Our target was a glutaredoxin family protein from Gracilibacillus thailandensis. Its binding site was built largely from loops, which offered exposed backbone for hydrogen bonding, with hydrophobic side chains close by.

The target's sequence was: MKGENVMKQVILYSSDHCIFCVKMKEWLKQNQISYIDKNLKKREYSQELKQYNAVGIPFILIIDNKTNDKKIVQGFQPDLVKKYLND

We began with a minibinder of 73 residues: GEDEDLILPLGGNPDDAGISDEEIRAIIREYRLTERSARRYFRRVMNNPGISSPRQRRAARRQHRRLLRLIRQ

Modelled complex:
Amino acid sequence: MKGENVMKQVILYSSDHCIFCVKMKEWLKQNQISYIDKNLKKREYSQELKQYNAVGIPFILIIDNKTNDKKIVQGFQPDLVKKYLND
Amino acid sequence: GEDEDLILPLGGNPDDAGISDEEIRAIIREYRLTERSARRYFRRVMNNPGISSPRQRRAARRQHRRLLRLIRQ
């Protein structure tokens, strides 16, 4: 039950040959932040990013599970990710 | 790539000093970036509502200039 009742959901959009995606994944792991990896090789995920008008990866979507508020972090910005997770 | 709606692995935050010129050159080769496609990408960046602060816009301009410089080499 404890791991299933997370306050925030983290979704990372990434690709295989993306140095900043590697750095973001390393940072998330080092900070013990669970996330769902959506690799853009799947067309569904690239279409999702286009709906957000994304221009780059890594792209992080943070969803507050209580309010359904969504915060977007465009690019490798770990301080902003940490800020949104603590809000 | 030659896709008009490029989503580039450039971090999206050009102030990130963690990327080298050689890594950007690899991106240029992989995505087959040209001056024209870089300009199209830059226009999309500057029109993106998620890149709206003066700090983010200044950083985007620096990234664009860096990208053009490396394409021209």
């Amino acid at each position: 039950m404890k791991g299933e009742n997370v306050m925030k959901q983290v979704i990372l959009y990434s690709s295989d040959h993306c140095i900043f995606c590697v750095k973001m994944k390393e940072w998330l792991k080092q900070n013990q932040i669970s996330y769902i990896d959506k690799n853009l090789k799947k067309r569904e995920y690239s279409q999702e990013l286009k709906q957000y008008n994304a221009v780059g990866i890594p792209f992080i979507l943070i969803i507050d599970n209580k309010t359904n508020d969504k915060k977007i972090v465009q690019g490798f910005q770990p301080d902003l990710v940490k800020k949104y997770l603590n809000d | 790539g030659e896709d008009e709606d490029l989503i580039l692995p450039l971090g999206g935050n050009p102030d990130d000093a963690g990327i080298s010129d050689e890594e950007i050159r690899a991106i240029i080769r992989e995505y087959r970036l040209t001056e024209r496609s870089a300009r199209r990408y830059f226009r999309r960046v500057m029109n993106n509502p998620g890149i709206s602060s003066p700090r983010q816009r200044r950083a985007a301009r620096r990234q664009h200039r860096r990208l053009l410089r490396l394409i021209r080499q």

The structures and binding outcomes were all predictions, with no laboratory measurement behind them. At the outset, a binder loop lay along the target's V55, I57 and F76, backbone to backbone, while the binder's second helix covered V55. Each mutant carried one replacement in the binder and was compared with the baseline, the best design up to that point.

The first replacement was D16F, at a loop aspartate that rested against the target's F20. It was predicted to impair binding. The mutant could not be placed reliably on the target, so there were no contacts to explain the loss, and the aspartate stayed.

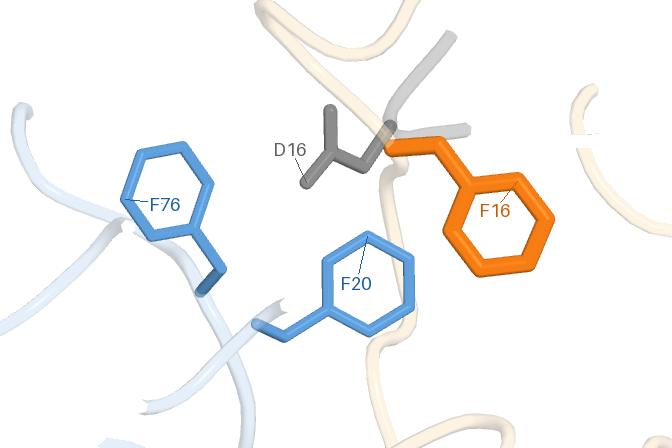
D16F is shown with the old side chain in gray, the new one in orange, and the target's F20 and F76 in blue. Each close-up shows one of several predicted models, with close polar atoms joined by dashes; the discussion ignores those that don't recur across predictions.

Q63Y replaced a glutamine in the third helix that had no stable contact with the target. Computed binding went up sharply, and this mutant became the baseline. The tyrosine had no stable contact either, but the binding loop shifted: I7 gained contact with the target's A54, and L10 with its G56 and the backbone of its I57, while P9 left I57. The benefit may therefore have been indirect, through better seating of the loop.

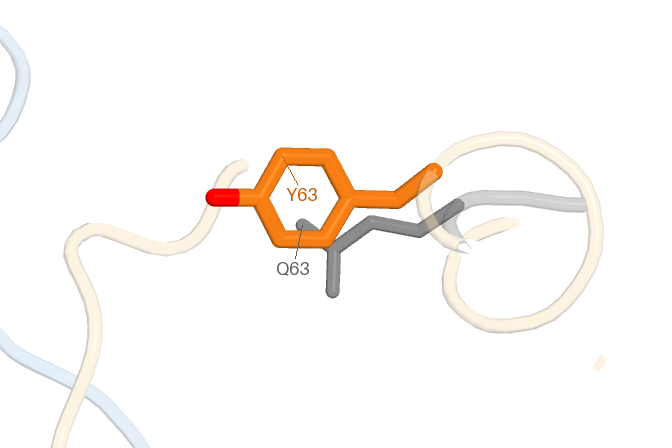
Q63Y is shown, with no target residue near enough to draw.

Next came G12L, at a loop glycine whose backbone hydrogen-bonded to that of the target's F76. Predicted binding was improved, and the leucine was carried forward. It leaned on the target's Q77, while neighboring N13 gained packing and a backbone hydrogen bond with F76, and the binder's I19 reached the target's K23. Leucine probably added useful surface while steadying a flexible stretch.

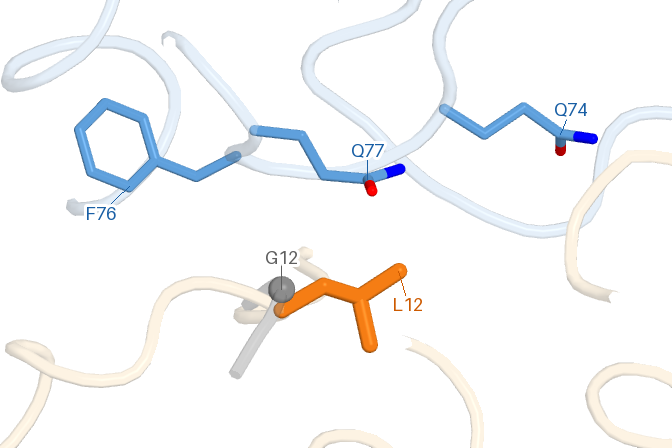
G12L appears beside the target's Q74, F76 and Q77.

L10F changed a loop leucine that lay over the target's G56 and G75 and made backbone hydrogen bonds with its I57 and F76. The mutant was predicted to bind more weakly. Phenylalanine kept all those partners, so the contacts gave no clear reason, though a rigid ring may have fitted the glycine surface less well.

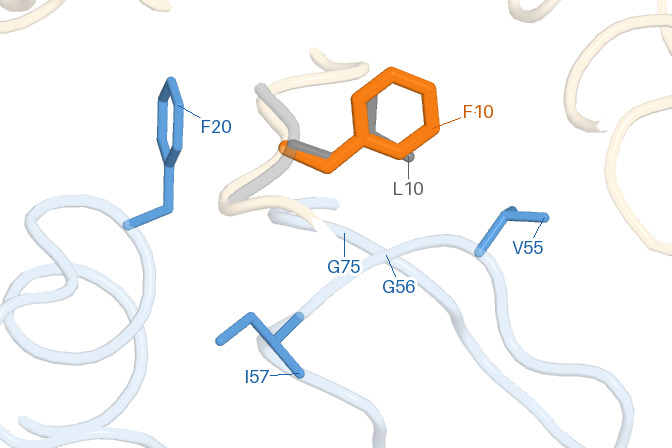
L10F is seen with the target's F20, V55, G56, I57 and G75.

In the first helix, I27A replaced an isoleucine that only grazed the target's F20. Predicted binding was greatly reduced. Alanine made no lasting target contact, but so small a loss hardly explained the result. Perhaps the isoleucine's bulk helped hold its helix in position.

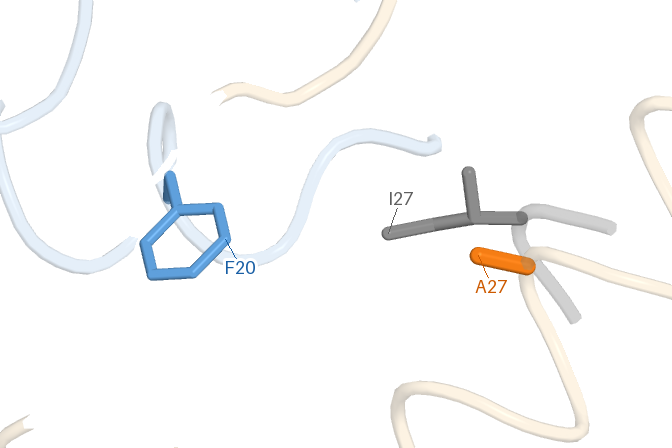
I27A is drawn with the target's F20.

L10V returned to the leucine covering the target's G56 and G75. Computed binding went down steeply. Valine preserved the backbone hydrogen bonds but covered neither glycine, and the target's K23 traded contact with the binder's I19 for a hydrogen bond to the binder's G18 backbone. Glycine has no side chain to meet a partner halfway, so valine was probably too short.

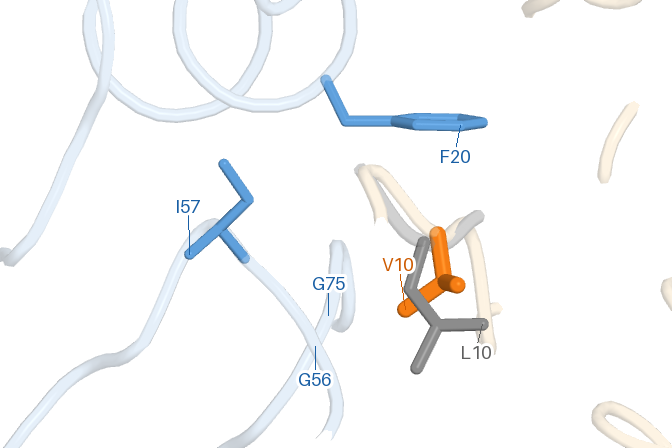
L10V appears with the target's F20, G56, I57 and G75.

L10Y put tyrosine in place of that same leucine over the target's glycines. This was predicted to impair binding severely. The glycine packing disappeared, along with the backbone hydrogen bond to the target's F76. The binder's I19 also left the target's K23, and Y63 lost a contact it had by then made with the target's F20. The hydroxyl-bearing ring seemed to fit even less well than phenylalanine, and leucine remained.

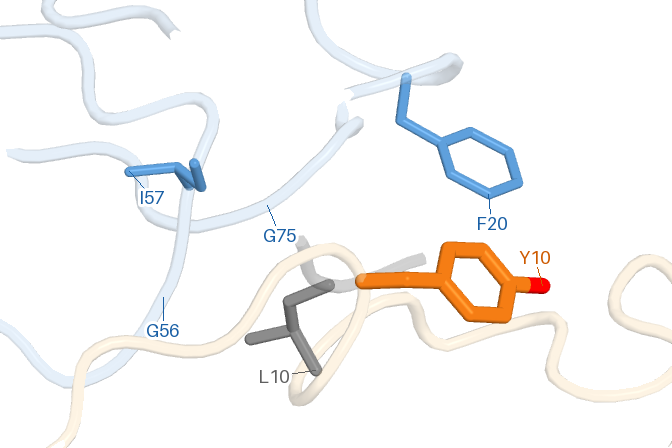
L10Y is shown near the target's F20, G56, I57 and G75.

E23D shortened a glutamate in the first helix that touched the target's I19. The mutant was predicted to bind more tightly and became the baseline. Aspartate kept that contact, added the target's F20 and K23, and formed a salt bridge with K23. The binder's I27 reached the target's I19, and the binder's own I19 moved from K23 to the target's F76, although R44 and Q56 lost hydrogen bonds to the target's A54 and Q77. The shorter acid may have let the helix settle more snugly.

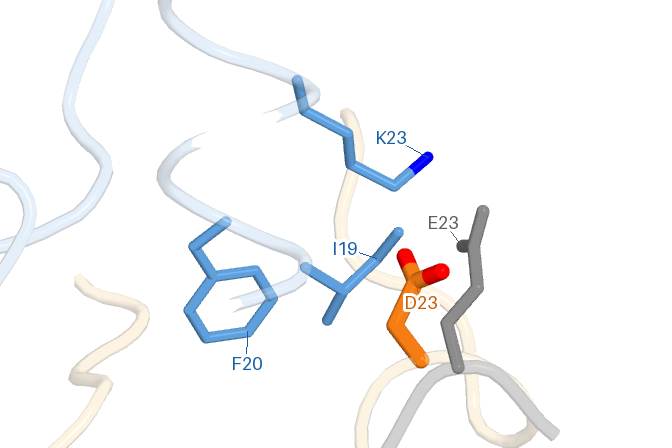
E23D is shown with the target's I19, F20 and K23, the old binder overlaid on the new pose.

I7D replaced a loop isoleucine nestled against the target's L49, A54, V55 and G56. Predicted binding was reduced by a large margin. Aspartate merely brushed the target's L40 and I57. Along the loop, L8 lost its backbone hydrogen bond to the target's V55, and L10 and N13 left the target's G56 and P78. A charge on this hydrophobic patch would be costly to bury, and it probably loosened the loop.

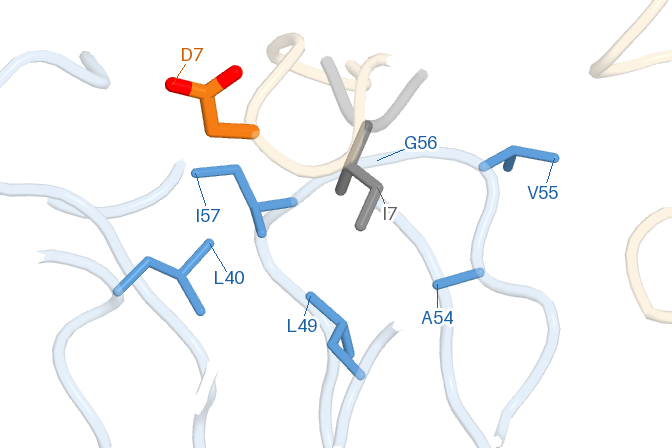
I7D is drawn among the target's L40, L49, A54, V55, G56 and I57.

E30Q took the charge off a first-helix glutamate that touched and hydrogen-bonded to the target's H17. Predicted binding was essentially unchanged, and the baseline stood. Glutamine scarcely reached H17, while contacts elsewhere were traded, with R44 regaining its bond to the target's A54. The H17 bond seemed either modest in value or readily offset.

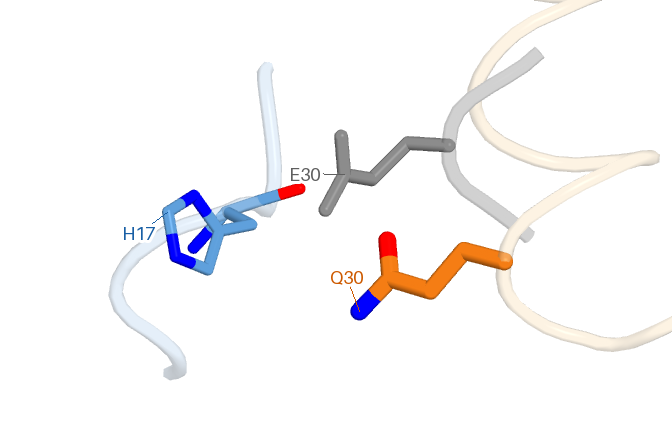
E30Q appears next to the target's H17.

Near the binder's N-terminus, D3N changed a loop aspartate with no regular target partner. Computed binding stayed about level, and the replacement was not kept. Asparagine found no partner either, and contacts elsewhere shifted as they had with E30Q, suggesting that this charge mattered little.

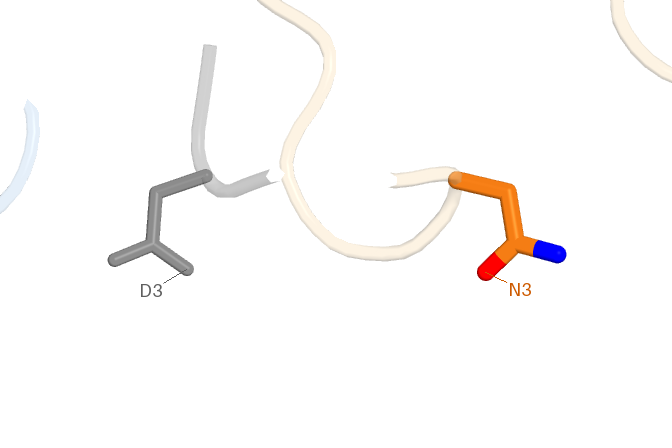
D3N is shown with the old binder overlaid on the new pose and no target residue within drawing range.

L12V altered the loop leucine that leaned on the target's Q77 and bonded to the backbone of its F76. It was predicted to impair binding. Valine touched the target's G75 and Q77, but both it and N13 lacked the earlier backbone hydrogen bonds to F76. Branching so near the main chain may have disturbed the loop's shape.

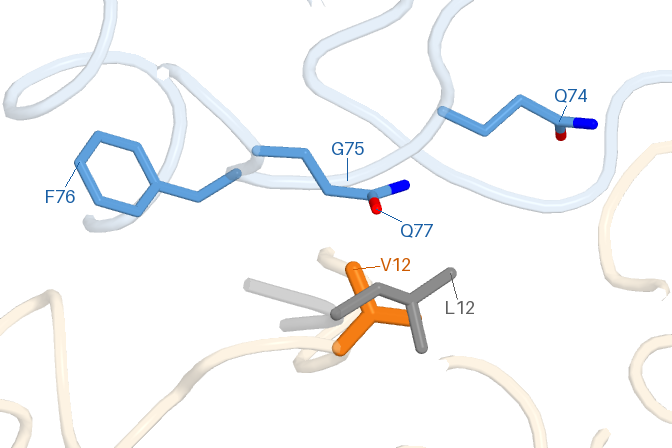
L12V is seen with the target's Q74, G75, F76 and Q77.

L12F put a ring in place of the same leucine beside the target's F76 and Q77. This mutant was predicted to bind far more weakly. Phenylalanine kept those contacts and added the target's Q74, yet N13 again lost its bond to F76. Of the residues tried at position 12, only leucine supported that bond, suggesting that its shape suited the neighboring backbone.

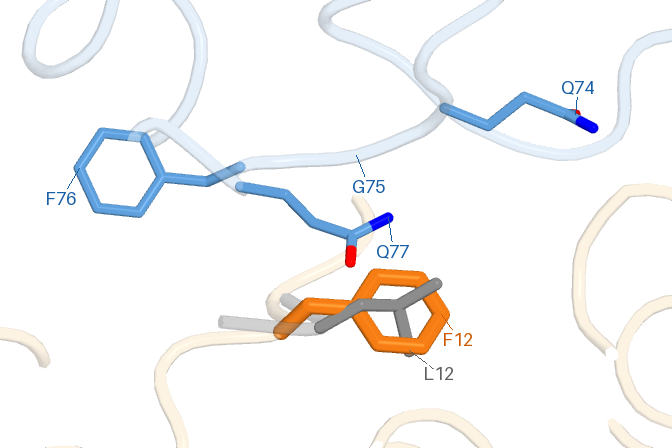
L12F is drawn beside the target's Q74, G75, F76 and Q77.

E30D shortened the glutamate that hydrogen-bonded to the target's H17. There was little change in predicted binding, so glutamate stayed. Aspartate only skimmed H17, while the binder's Y31 gained a hydrogen bond to that histidine's backbone. As with glutamine, the original bond appeared dispensable.

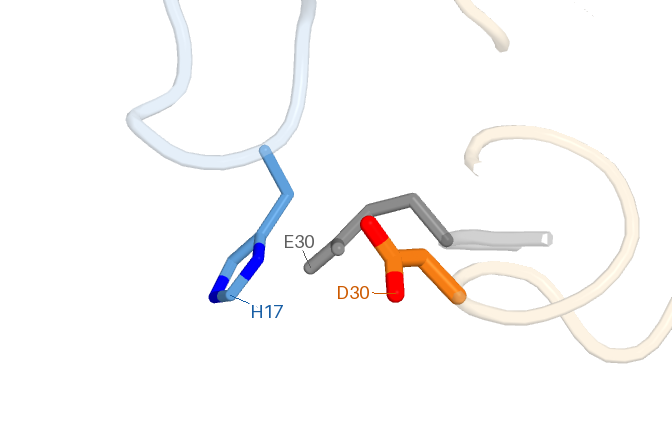
E30D is shown with the target's H17.

N48H replaced a loop asparagine that lay against the target's V55 and hydrogen-bonded to its Q74 and the backbone of its N53. Computed binding held roughly steady, and the baseline was retained. Histidine reproduced these contacts, presumably because its ring nitrogens could stand in for the amide. D23 lost its salt bridge to the target's K23, suggesting that the bridge alone had not accounted for the benefit of E23D.

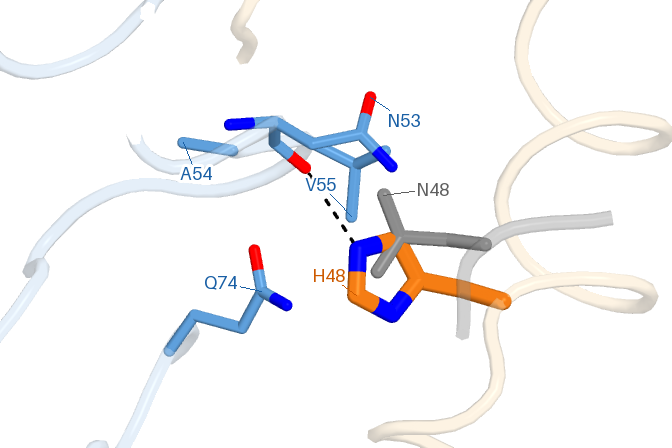
N48H appears with the target's N53, A54, V55 and Q74.

In the second helix, R44V changed an arginine that, in this baseline, lightly touched the target's V55. Predicted binding was reduced. Valine sat against V55, and N13 left the target's P78, but that had also happened in neutral mutants. The contacts did not explain the outcome, though valine's low helix propensity may have contributed.

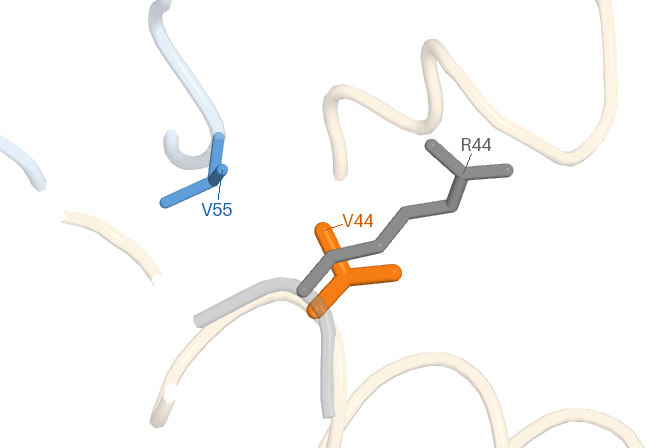
R44V is seen beside the target's V55.

P14R replaced a loop proline resting on the target's D79. It left predicted binding about the same and was not adopted. Despite its opposite charge, arginine formed no lasting contact with D79 or any other target residue, so the proline's contact probably contributed little.

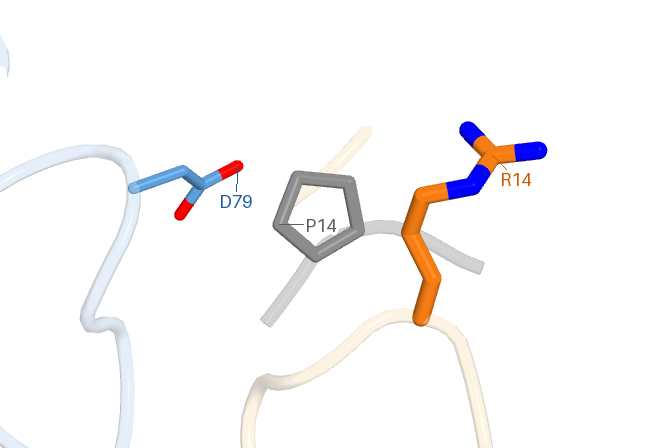
P14R is drawn with the target's D79.

Q56E added a charge in the third helix, where glutamine made glancing contact with the target's Q77 and L80. Computed binding went down. Glutamate both touched and hydrogen-bonded to Q77, while D23 lost its packing against the target's K23. The cost of partly burying a charge may have outweighed the new bond.

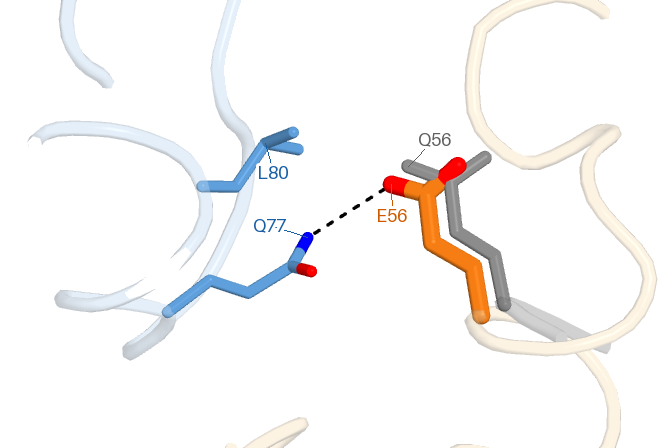
Q56E appears near the target's Q77 and L80.

The best design overall carried Q63Y, G12L and E23D. Its interface was modelled with confidence, and it was predicted to bind far more tightly than the starting design.

Its sequence was: GEDEDLILPLGLNPDDAGISDEDIRAIIREYRLTERSARRYFRRVMNNPGISSPRQRRAARRYHRRLLRLIRQ

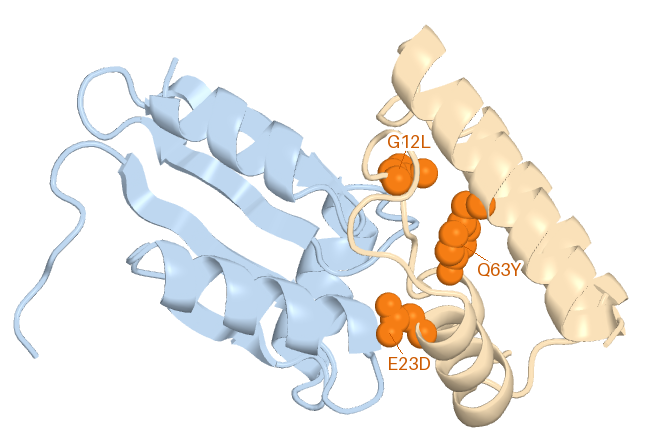
The whole final complex is shown with the target in pale blue, the binder in pale orange, and the side chains changed by G12L, E23D and Q63Y as orange spheres.

So what did this target want from a binder? The predictions favored a loop, binder positions 7 to 13, hydrogen-bonded to the backbone of the target's V55, I57 and F76. That loop did best with hydrophobic isoleucine at 7, leucine at 10 over the target's glycines, and leucine at 12 beside its Q77. Around the target's F20, they favored a short acid at binder position 23, isoleucine's bulk at 27 and tyrosine at 63. The binder's Y41 and V45 covered the target's V55 but were never varied, while positions 3, 14, 30 and 48 tolerated the replacements tried.

The predictions argued against an acid at 7 or 56, valine or an aromatic ring at 10 or 12, phenylalanine at 16, alanine at 27 and valine at 44. Above all, they favored side chains that fitted the surface while leaving the loop's backbone pairing intact.